How does a binder grip a surface with almost no charge to pair with? This site on a spore coat protein U/FanG domain-containing protein from Paracoccaceae is made of strands and loops rich in valine, alanine, proline and threonine. It offers small nonpolar patches, interspersed with hydroxyls and backbone groups that can form hydrogen bonds.

Target sequence: MNRLQCLSLVAFVASAPVALHAAEVASTNLSVTATVLDSCVVTAPTGLVFASVNAGAATNQSVQGSVAVVCTAAKSSVSVKMEGGDNAAMGKRYMKNTSNDLLPYVITSDAAHTSAVAIDGALYTGPLNAVSPNVFPVYGQVPAGSYAAGVYTDTVRVTLNY

The starting design is a 73-residue minibinder with two helices: SKKREKVQKAFMELLEMMMEYYKNAFKEARENGGSKEMFEMIREQMEEQAEEFMKKYLQLMKAVEEEEEAEEQ

Here is the predicted structure of the unmutated complex.
């Protein structure tokens, strides 16, 4: 660290001349730096909990959770995407119980379950506010059907693209 | 700093949401006669979410700190 240290030593040496056209003229360097720091984190303050799944249920079963994004600066356009989870197969999401039985479910962005979030699809596309939490509801639905009893779980990775 | 305080407030709001959600999940499981396995699953999910939550909080607070250091130059 010999020649690169000259810049730090110039700060302590009496007079710091820098030559521009001939040797031995006074000069100094102006360092110009600009840093654009832009960070977001995606978090899920809640998961999806199906507290009860009835074998042979005649009706759909639905739950709500949420995803949140906090950014240090506003974003004009982002995509919040959801992966298939740990038990995805054939383009469908499944939960699994301790006996390895599979339970199909869909994720929707609306309570009426009309806007499905496909595997690797977007839960949300649009702007994000700076600092204030951007909270997006997430809905899960198990279609009516006959299923083995048990507690079923899955983990879905959520990503932010911008 | 003002940005640091705002991020802390944002995460406090999300923490309150997490606490209320799992409180209600335990209540619903109890009211529906939930099994021991169901209560264990809810607890495990809550613990995992809390760990990730803290990790994301610290990650963003570090980013804020780096932004403030750059602005001081």
């Amino acid at each position: 660290m010999n020649r690169l240290q000259c810049l730090s030593l110039v700060a302590f040496v009496a007079s710091a001349p820098v030559a521009l056209h001939a040797a031995e003229v006074a000069s100094t360097n102006l360092s110009v730096t600009a840093t654009v720091l832009d960070s977001c984190v995606v978090t899920a303050p809640t998961g999806l909990v199906f507290a009860s799944v009835n074998a042979g249920a005649a009706t759909n079963q639905s739950v709500q959770g949420s995803v949140a994004v906090v950014c240090t600066a506003a974003k004009s356009s982002v995509s919040v995407k959801m992966e298939g989870g740990d038990n995805a197969a054939m383009g469908k999401r499944y939960m699994k119980n301790t006996s390895n039985d599979l339970l199909p479910y869909v994720i929707t962005s609306d309570a009426a379950h009309t806007s499905a979030v496909a595997i690797d699809g977007a839960l949300y596309t649009g702007p994000l506010n700076a600092v204030s939490p951007n909270v997006f509801p997430v809905y899960g639905q198990v279609p009516a059907g006959s299923y083995a009893a048990g507690v079923y779980t899955d983990t879905v990775r959520v990503t932010l693209n911008y | 700093s003002k940005k640091r305080e705002k991020v802390q407030k944002a995460f406090m709001e999300l923490l309150e949401m997490m606490m209320e959600y799992y409180k209600n999940a335990f209540k619903e499981a109890r009211e529906n006669g939930g099994s021991k396995e169901m209560f264990e699953m809810i607890r495990e999910q809550m613990e995992e979410q809390a760990e990730e939550f803290m990790k994301k909080y610290l990650q963003l607070m570090k980013a804020v700190e780096e932004e403030e250091e750059a602005e001081e130059q």

Every structure and binding outcome here is computed, and none is measured. Each mutant carries swaps in the binder and is compared with the running best, initially the starting design.

## Positions 21 and 63

How does the p.Tyr21Phe, p.Ala63Val mutant stack up against the running best? It comes out ahead in predicted binding, and both swaps carry forward.

On helix 1, Phe21 keeps the tyrosine's packing against target Thr46, Gly47 and Val49 but gives up its backbone hydrogen bonds to Gly47, Val49 and Gln64. On helix 2, Ala63 grazes target Ser39, while Val63 also brushes Leu37, Asp38 and Thr72. The pose shifts. The hydroxyl seems dispensable, though neither swap can claim the gain alone.

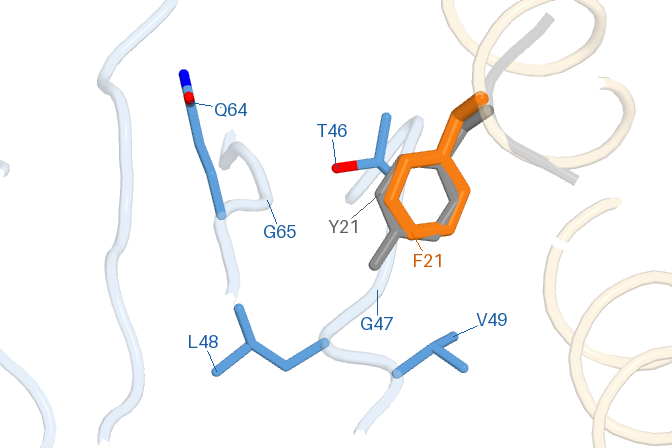
Binder p.Tyr21Phe near target Thr46, Gly47, Val49 and Gln64, with the old side chain gray, the new one orange and target residues blue. Throughout, dashed lines are the polar contacts of just the one model drawn; a bond that most other predictions lack is treated as absent in the text.

## Positions 14 and 66

Do p.Leu14His and p.Glu66Gly leave the binder better or worse at binding? Far worse, the prediction says.

Binder Leu14 sits among target Pro45, Ala68 and Pro133, and Glu66 rests on target Leu37. The mutant cannot be placed reliably, so its contacts are unknown. A polar ring may suit that nonpolar patch poorly, and glycine may loosen helix 2.

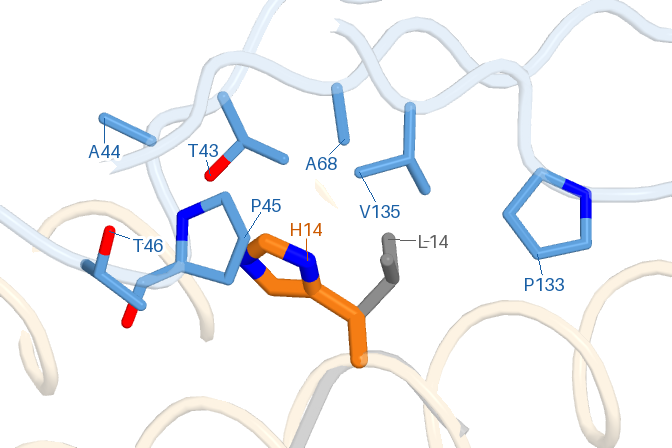
Binder p.Leu14His, overlaid on the earlier pose, near target Pro45, Ala68 and Pro133.

## Positions 46 and 52

Briefly, what do p.Met46Gln and p.Glu52Asp do to binding? Predicted binding is about the same, and neither swap is kept.

Neither original helix 2 residue touches the target consistently. Gln46 stays clear too, and Asp52 only skims target Thr43, so little changes at the interface.

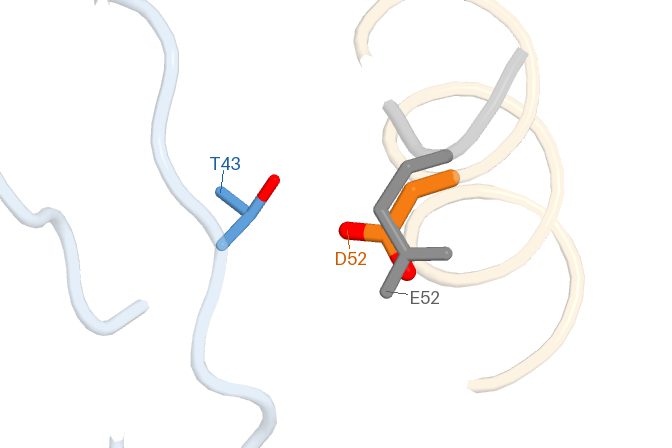
Binder p.Glu52Asp beside target Thr43.

## Positions 3 and 56

Is the p.Lys3Asn, p.Lys56Leu mutant going to bind worse? Yes, it is predicted to.

Binder Lys3 hydrogen-bonds to the backbone of target Thr72, which the shorter Asn3 merely grazes. Leu56 keeps the lysine's packing on target Val41 and Thr43 but loses Val42. As the pose shifts, binder Gln59 trades target Val41 for Val36, and binder Met38 meets target Ser27. Lysine's reach may matter at either position.

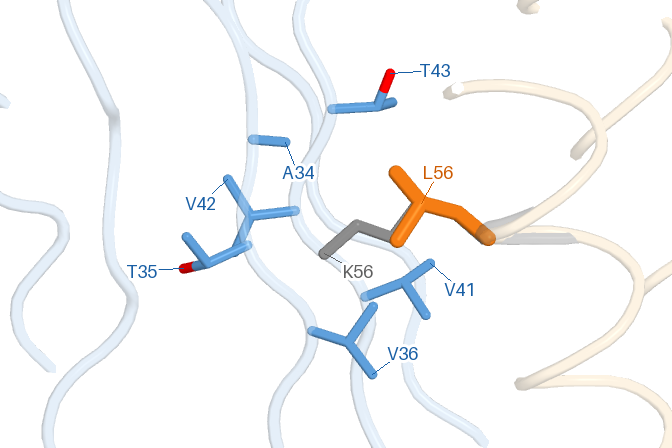
Binder p.Lys56Leu near target Val41, Val42 and Thr43, with the old binder overlaid on the new pose.

## Positions 14 and 17

Where do p.Leu14Ile and p.Met17His put the binder relative to the running best? Far behind it in predicted binding.

Ile14 touches the same target residues as leucine. Binder Met17 lies against target Pro45 and Val135, whereas His17 only brushes Thr46. The pose moves, with helix 1 gaining contacts at target Val131 and Ser132 while binder Lys56 leaves target Thr43. Losing methionine's nonpolar cover is a plausible cost, but isoleucine's different branching could also hurt.

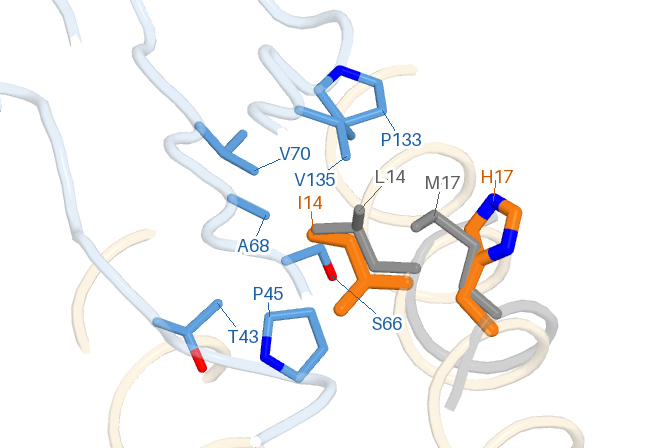
Binder p.Leu14Ile and p.Met17His near target Pro45, Ala68, Pro133 and Val135.

## Positions 14 and 41

Is binding better or worse with p.Leu14Arg and p.Met41Phe? It is modelled as much worse.

The binder adopts a different pose, in which neither new residue holds a stable contact. Gone are Leu14's packing between the target prolines and Met41's on target Val151. Arginine's charge would be costly to bury in that patch, though the bulky phenylalanine may share the blame.

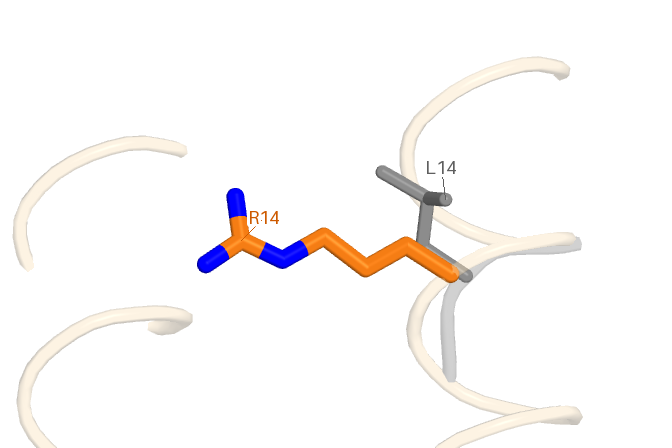
Binder p.Leu14Arg, with the old binder overlaid on the new pose and no target residue near enough to draw.

## Positions 59 and 67

In short, how do p.Gln59Met and p.Glu67Met affect binding? They impair it, according to the prediction.

Binder Met59 lies on target Val41, just as glutamine does. Near the end of helix 2, Met67 packs against target Leu37 and Thr72 but loses the glutamate's hydrogen bond to Thr72. The added nonpolar contact apparently does not make up for what the pair gives away.

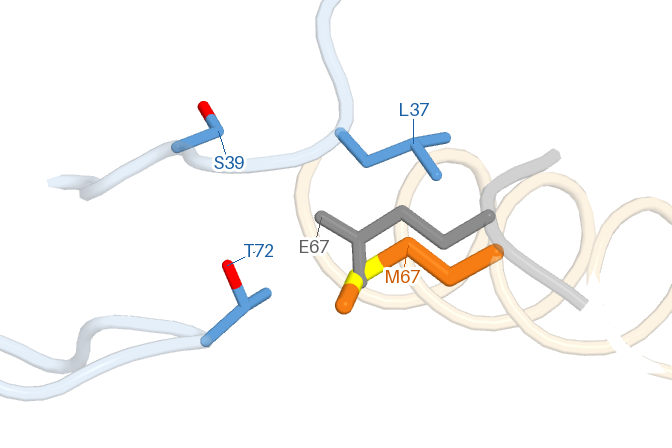
Binder p.Glu67Met near target Leu37, Ser39 and Thr72.

## Positions 7 and 14

Will the p.Val7Ile, p.Leu14Gln mutant bind worse? Yes, much worse by prediction.

Binder Val7 hardly reaches target Val131, while Ile7 packs on both Val70 and Val131. Gln14 keeps target Pro45 and Ala68 and hydrogen-bonds to Thr43, but loses Pro133. Binder Phe53 gains target Thr43, and binder Met17 loses target Val135. A polar amide in the nonpolar patch is the likelier problem, despite its new bond.

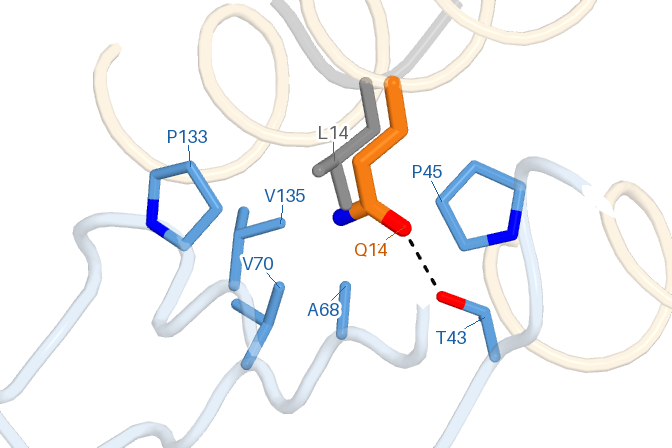
Binder p.Leu14Gln near target Thr43, Pro45, Ala68 and Pro133.

## Positions 41 and 67

How does the p.Met41Val, p.Glu67Ala mutant compare with the running best? Its computed binding falls behind.

Binder Val41 keeps target Val151 and adds Thr153. Ala67 touches target Leu37 but loses both the packing and the hydrogen bond at Thr72. The pose shifts, and binder Lys56 leaves target Thr43. Removing the glutamate again accompanies a decline, although valine's part is unresolved.

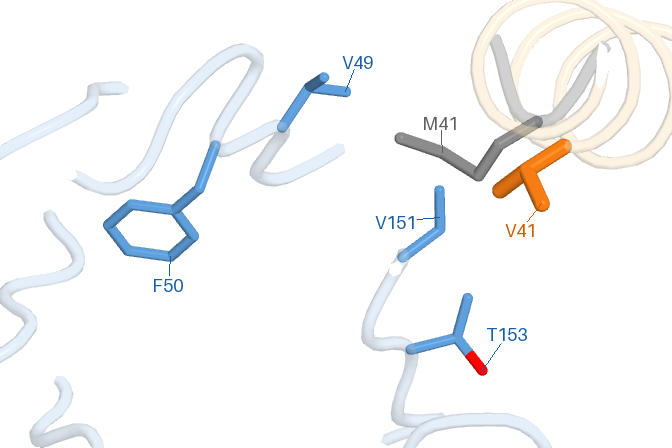
Binder p.Met41Val near target Val49, Val151 and Thr153.

## Positions 21 and 66

Do p.Phe21Val and p.Glu66Ile make for better or worse binding? Far worse binding is expected.

The binder's Phe21 ring spans target Thr46, Gly47 and Val49, but Val21 reaches only Thr46. Ile66 loses the glutamate's contact with target Leu37, and the pose shifts. Glycine leaves backbone exposed for a flat ring to lie on, and valine is probably too small to cover it.

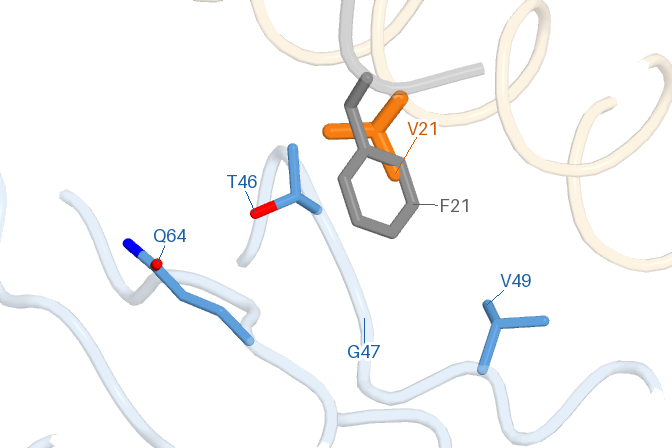
Binder p.Phe21Val near target Thr46, Gly47 and Val49.

## Positions 7 and 66

Briefly, what becomes of binding with p.Val7Ile and p.Glu66Ala? It is predicted to improve, and both swaps join the running best.

Where valine only grazes target Val131, binder Ile7 packs on Val131 and Thr72. Ala66 gives up target Leu37, though alanine favors a helix. Either swap could supply the gain. The result also suggests that Gln14 explains the earlier Ile7 mutant's decline, and that contact from binder position 66 is expendable.

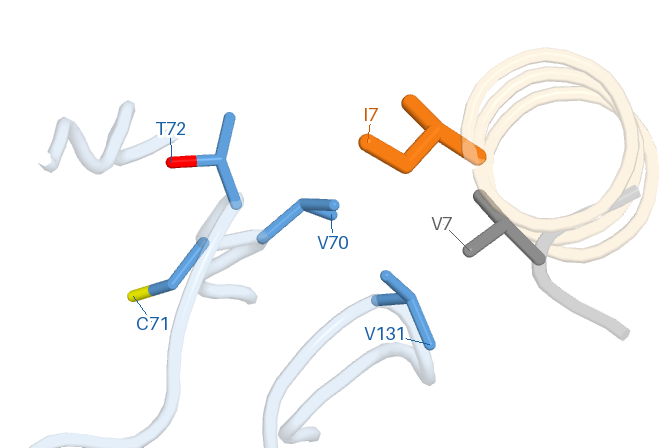
Binder p.Val7Ile near target Val70, Thr72 and Val131.

## Positions 38 and 53

Is the p.Met38Gln, p.Phe53Ile mutant likely to bind worse? Yes, the prediction is for weaker binding.

Binder Met38 bridges target Ala51 and Val151; Gln38 keeps Ala51 and hydrogen-bonds to its backbone, but loses Val151. Binder Phe53 skims target Thr43, while Ile53 packs on Pro45. Binder Ala10 gains target Val70, but binder Ile7, Met41 and Ile42 lose target Thr72, Thr153 and Val49, respectively. That lost packing may outweigh the new bond.

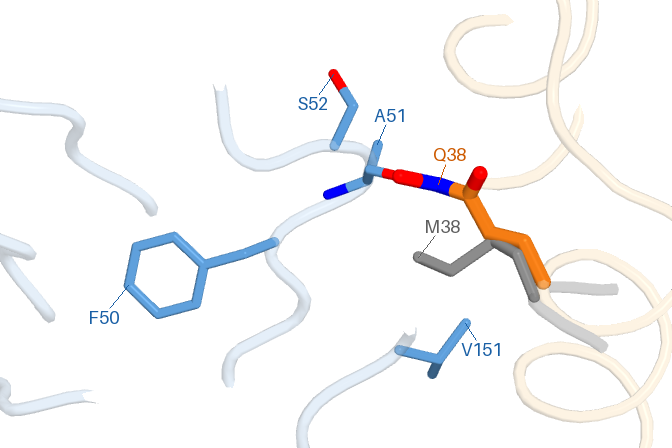
Binder p.Met38Gln near target Ala51 and Val151.

## Positions 13 and 67

How does the p.Glu13Ser, p.Glu67Gln mutant stack up? It trails the running best in modelled binding.

Binder position 13 scarcely touches target Pro133 either way. Gln67 keeps the hydrogen bond to target Thr72 but not the packing. In the shifted pose, binder Ala10 gains target Val70, while binder Ile42 and Lys56 lose target Val49 and Thr43. Keeping the bond is evidently not enough: glutamate's charge or fit may matter, or serine may weaken helix 1.

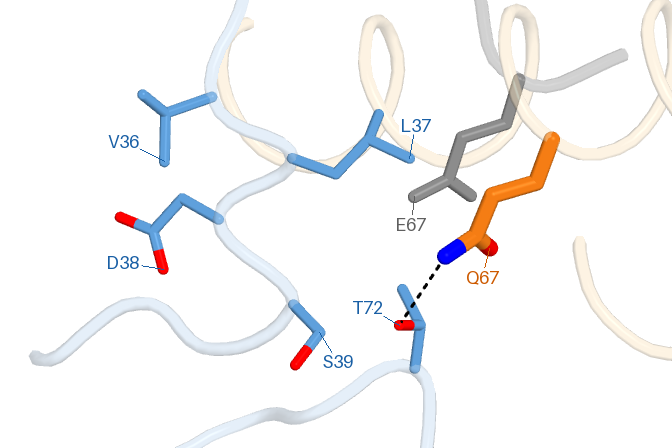
Binder p.Glu67Gln near target Leu37, Ser39 and Thr72.

## Positions 14 and 53

Is the binder better or worse off with p.Leu14Met and p.Phe53Thr? Far worse off in predicted binding.

Binder Met14 keeps the target's Pro45 and Pro133, loses Ala68, and adds Thr43 and Val70. Thr53 hydrogen-bonds to target Thr43, which phenylalanine only brushes. Binder Ile7 and Lys56 lose target Thr72 and Thr43. The contacts do not readily explain so large a drop; leucine's shape may matter, or Phe53 may support the binder's fold.

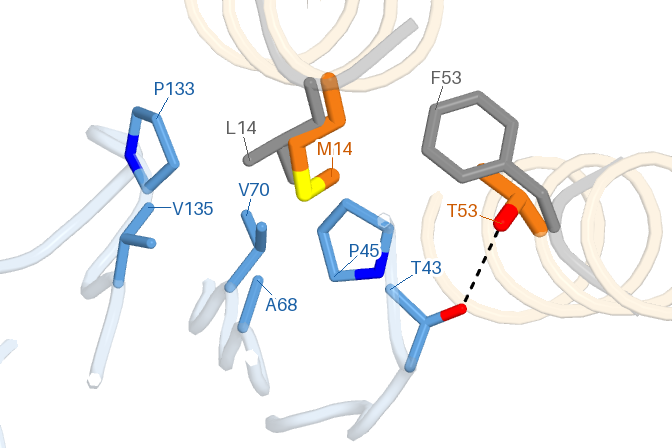
Binder p.Leu14Met and p.Phe53Thr near target Thr43, Pro45, Ala68, Val70 and Pro133.

## Positions 3 and 41

In brief, what do p.Lys3Arg and p.Met41Asn mean for binding? They weaken it in the prediction.

Binder Arg3 keeps lysine's packing on target Val131 but loses the backbone hydrogen bond to Thr72, so positive charge alone does not secure that bond. The shorter, polar Asn41 keeps target Val151 but loses Thr153, and the pose shifts. Either loss could be responsible.

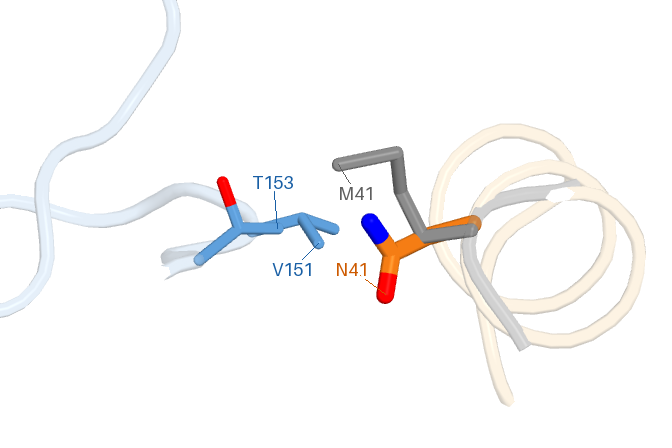
Binder p.Met41Asn near target Val151 and Thr153.

## Positions 21 and 37

Will p.Phe21Thr and p.Glu37Leu make binding worse? Yes, far worse, as modelled.

Binder Thr21, like the earlier valine, keeps only target Thr46 and lets go of Gly47 and Val49. Leu37 rests on target Val151, as glutamate does. The pose shifts, and binder Ile42 and Lys56 lose target Val49 and Thr43. Similar results with valine and threonine point to the missing ring.

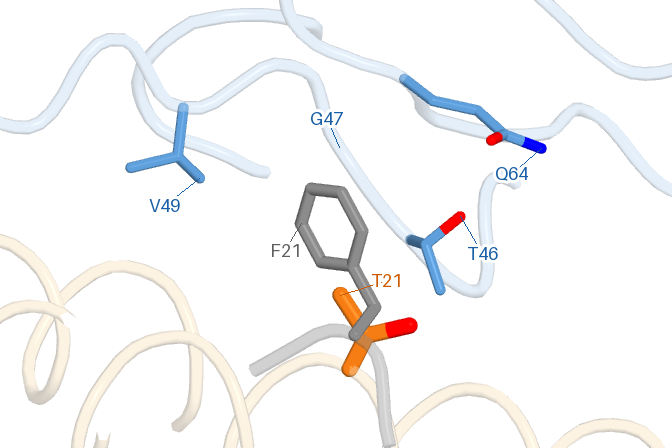
Binder p.Phe21Thr near target Thr46, Gly47 and Val49.

## Positions 22 and 42

Where does the p.Tyr22Phe, p.Ile42Met mutant stand against the running best? Behind it in predicted binding.

Binder Tyr22 lightly touches target Pro45, Thr46 and Gly47, and Ile42 packs on target Val49. Neither replacement keeps a lasting contact. Binder Met17, Glu37 and Lys56 also lose target Val135, Val151 and Thr43, respectively. The hydroxyl or the branched isoleucine may help seat both helices.

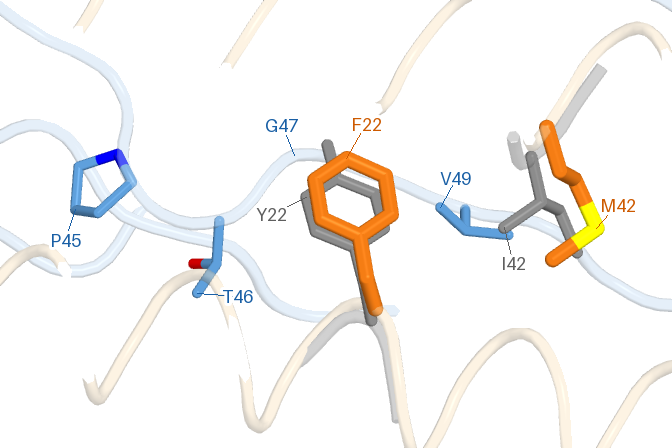
Binder p.Tyr22Phe and p.Ile42Met near target Pro45, Thr46, Gly47 and Val49.

## What this target wants

The best design overall combines p.Val7Ile, p.Tyr21Phe, p.Ala63Val and p.Glu66Ala. It is predicted to bind far better than the starting design, with a confidently modelled interface.

Final sequence: SKKREKIQKAFMELLEMMMEFYKNAFKEARENGGSKEMFEMIREQMEEQAEEFMKKYLQLMKVVEAEEEAEEQ

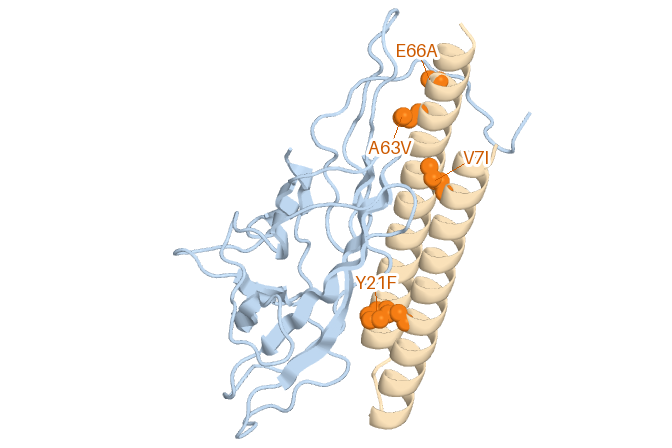
The final complex, with the target pale blue, the binder pale orange and side chains changed from the start as orange spheres.

Because the swaps come in pairs, preferences at single positions are inferences. On binder helix 1, the predictions favor a nonpolar face: Ile7 against target Thr72 and Val131, Leu14 among Pro45, Ala68 and Pro133, Met17 over Pro45 and Val135, and the Phe21 ring across Thr46, Gly47 and Val49.

On helix 2, they favor keeping Met38 and Met41 around target Val151, Ile42 on Val49, and the long Lys56 across Val41 and Thr43. Binder Leu60 packs on target Val41, Val70 and Thr72 but is untested. Binder Lys3 and Glu67 supply hydrogen bonds to target Thr72, while binder positions 46 and 52 appear tolerant.

Above all, the predictions argue against replacing binder Leu14, even with another nonpolar residue, or shrinking the ring at position 21. They also disfavor replacing Glu67 and trading nonpolar packing for a new hydrogen bond.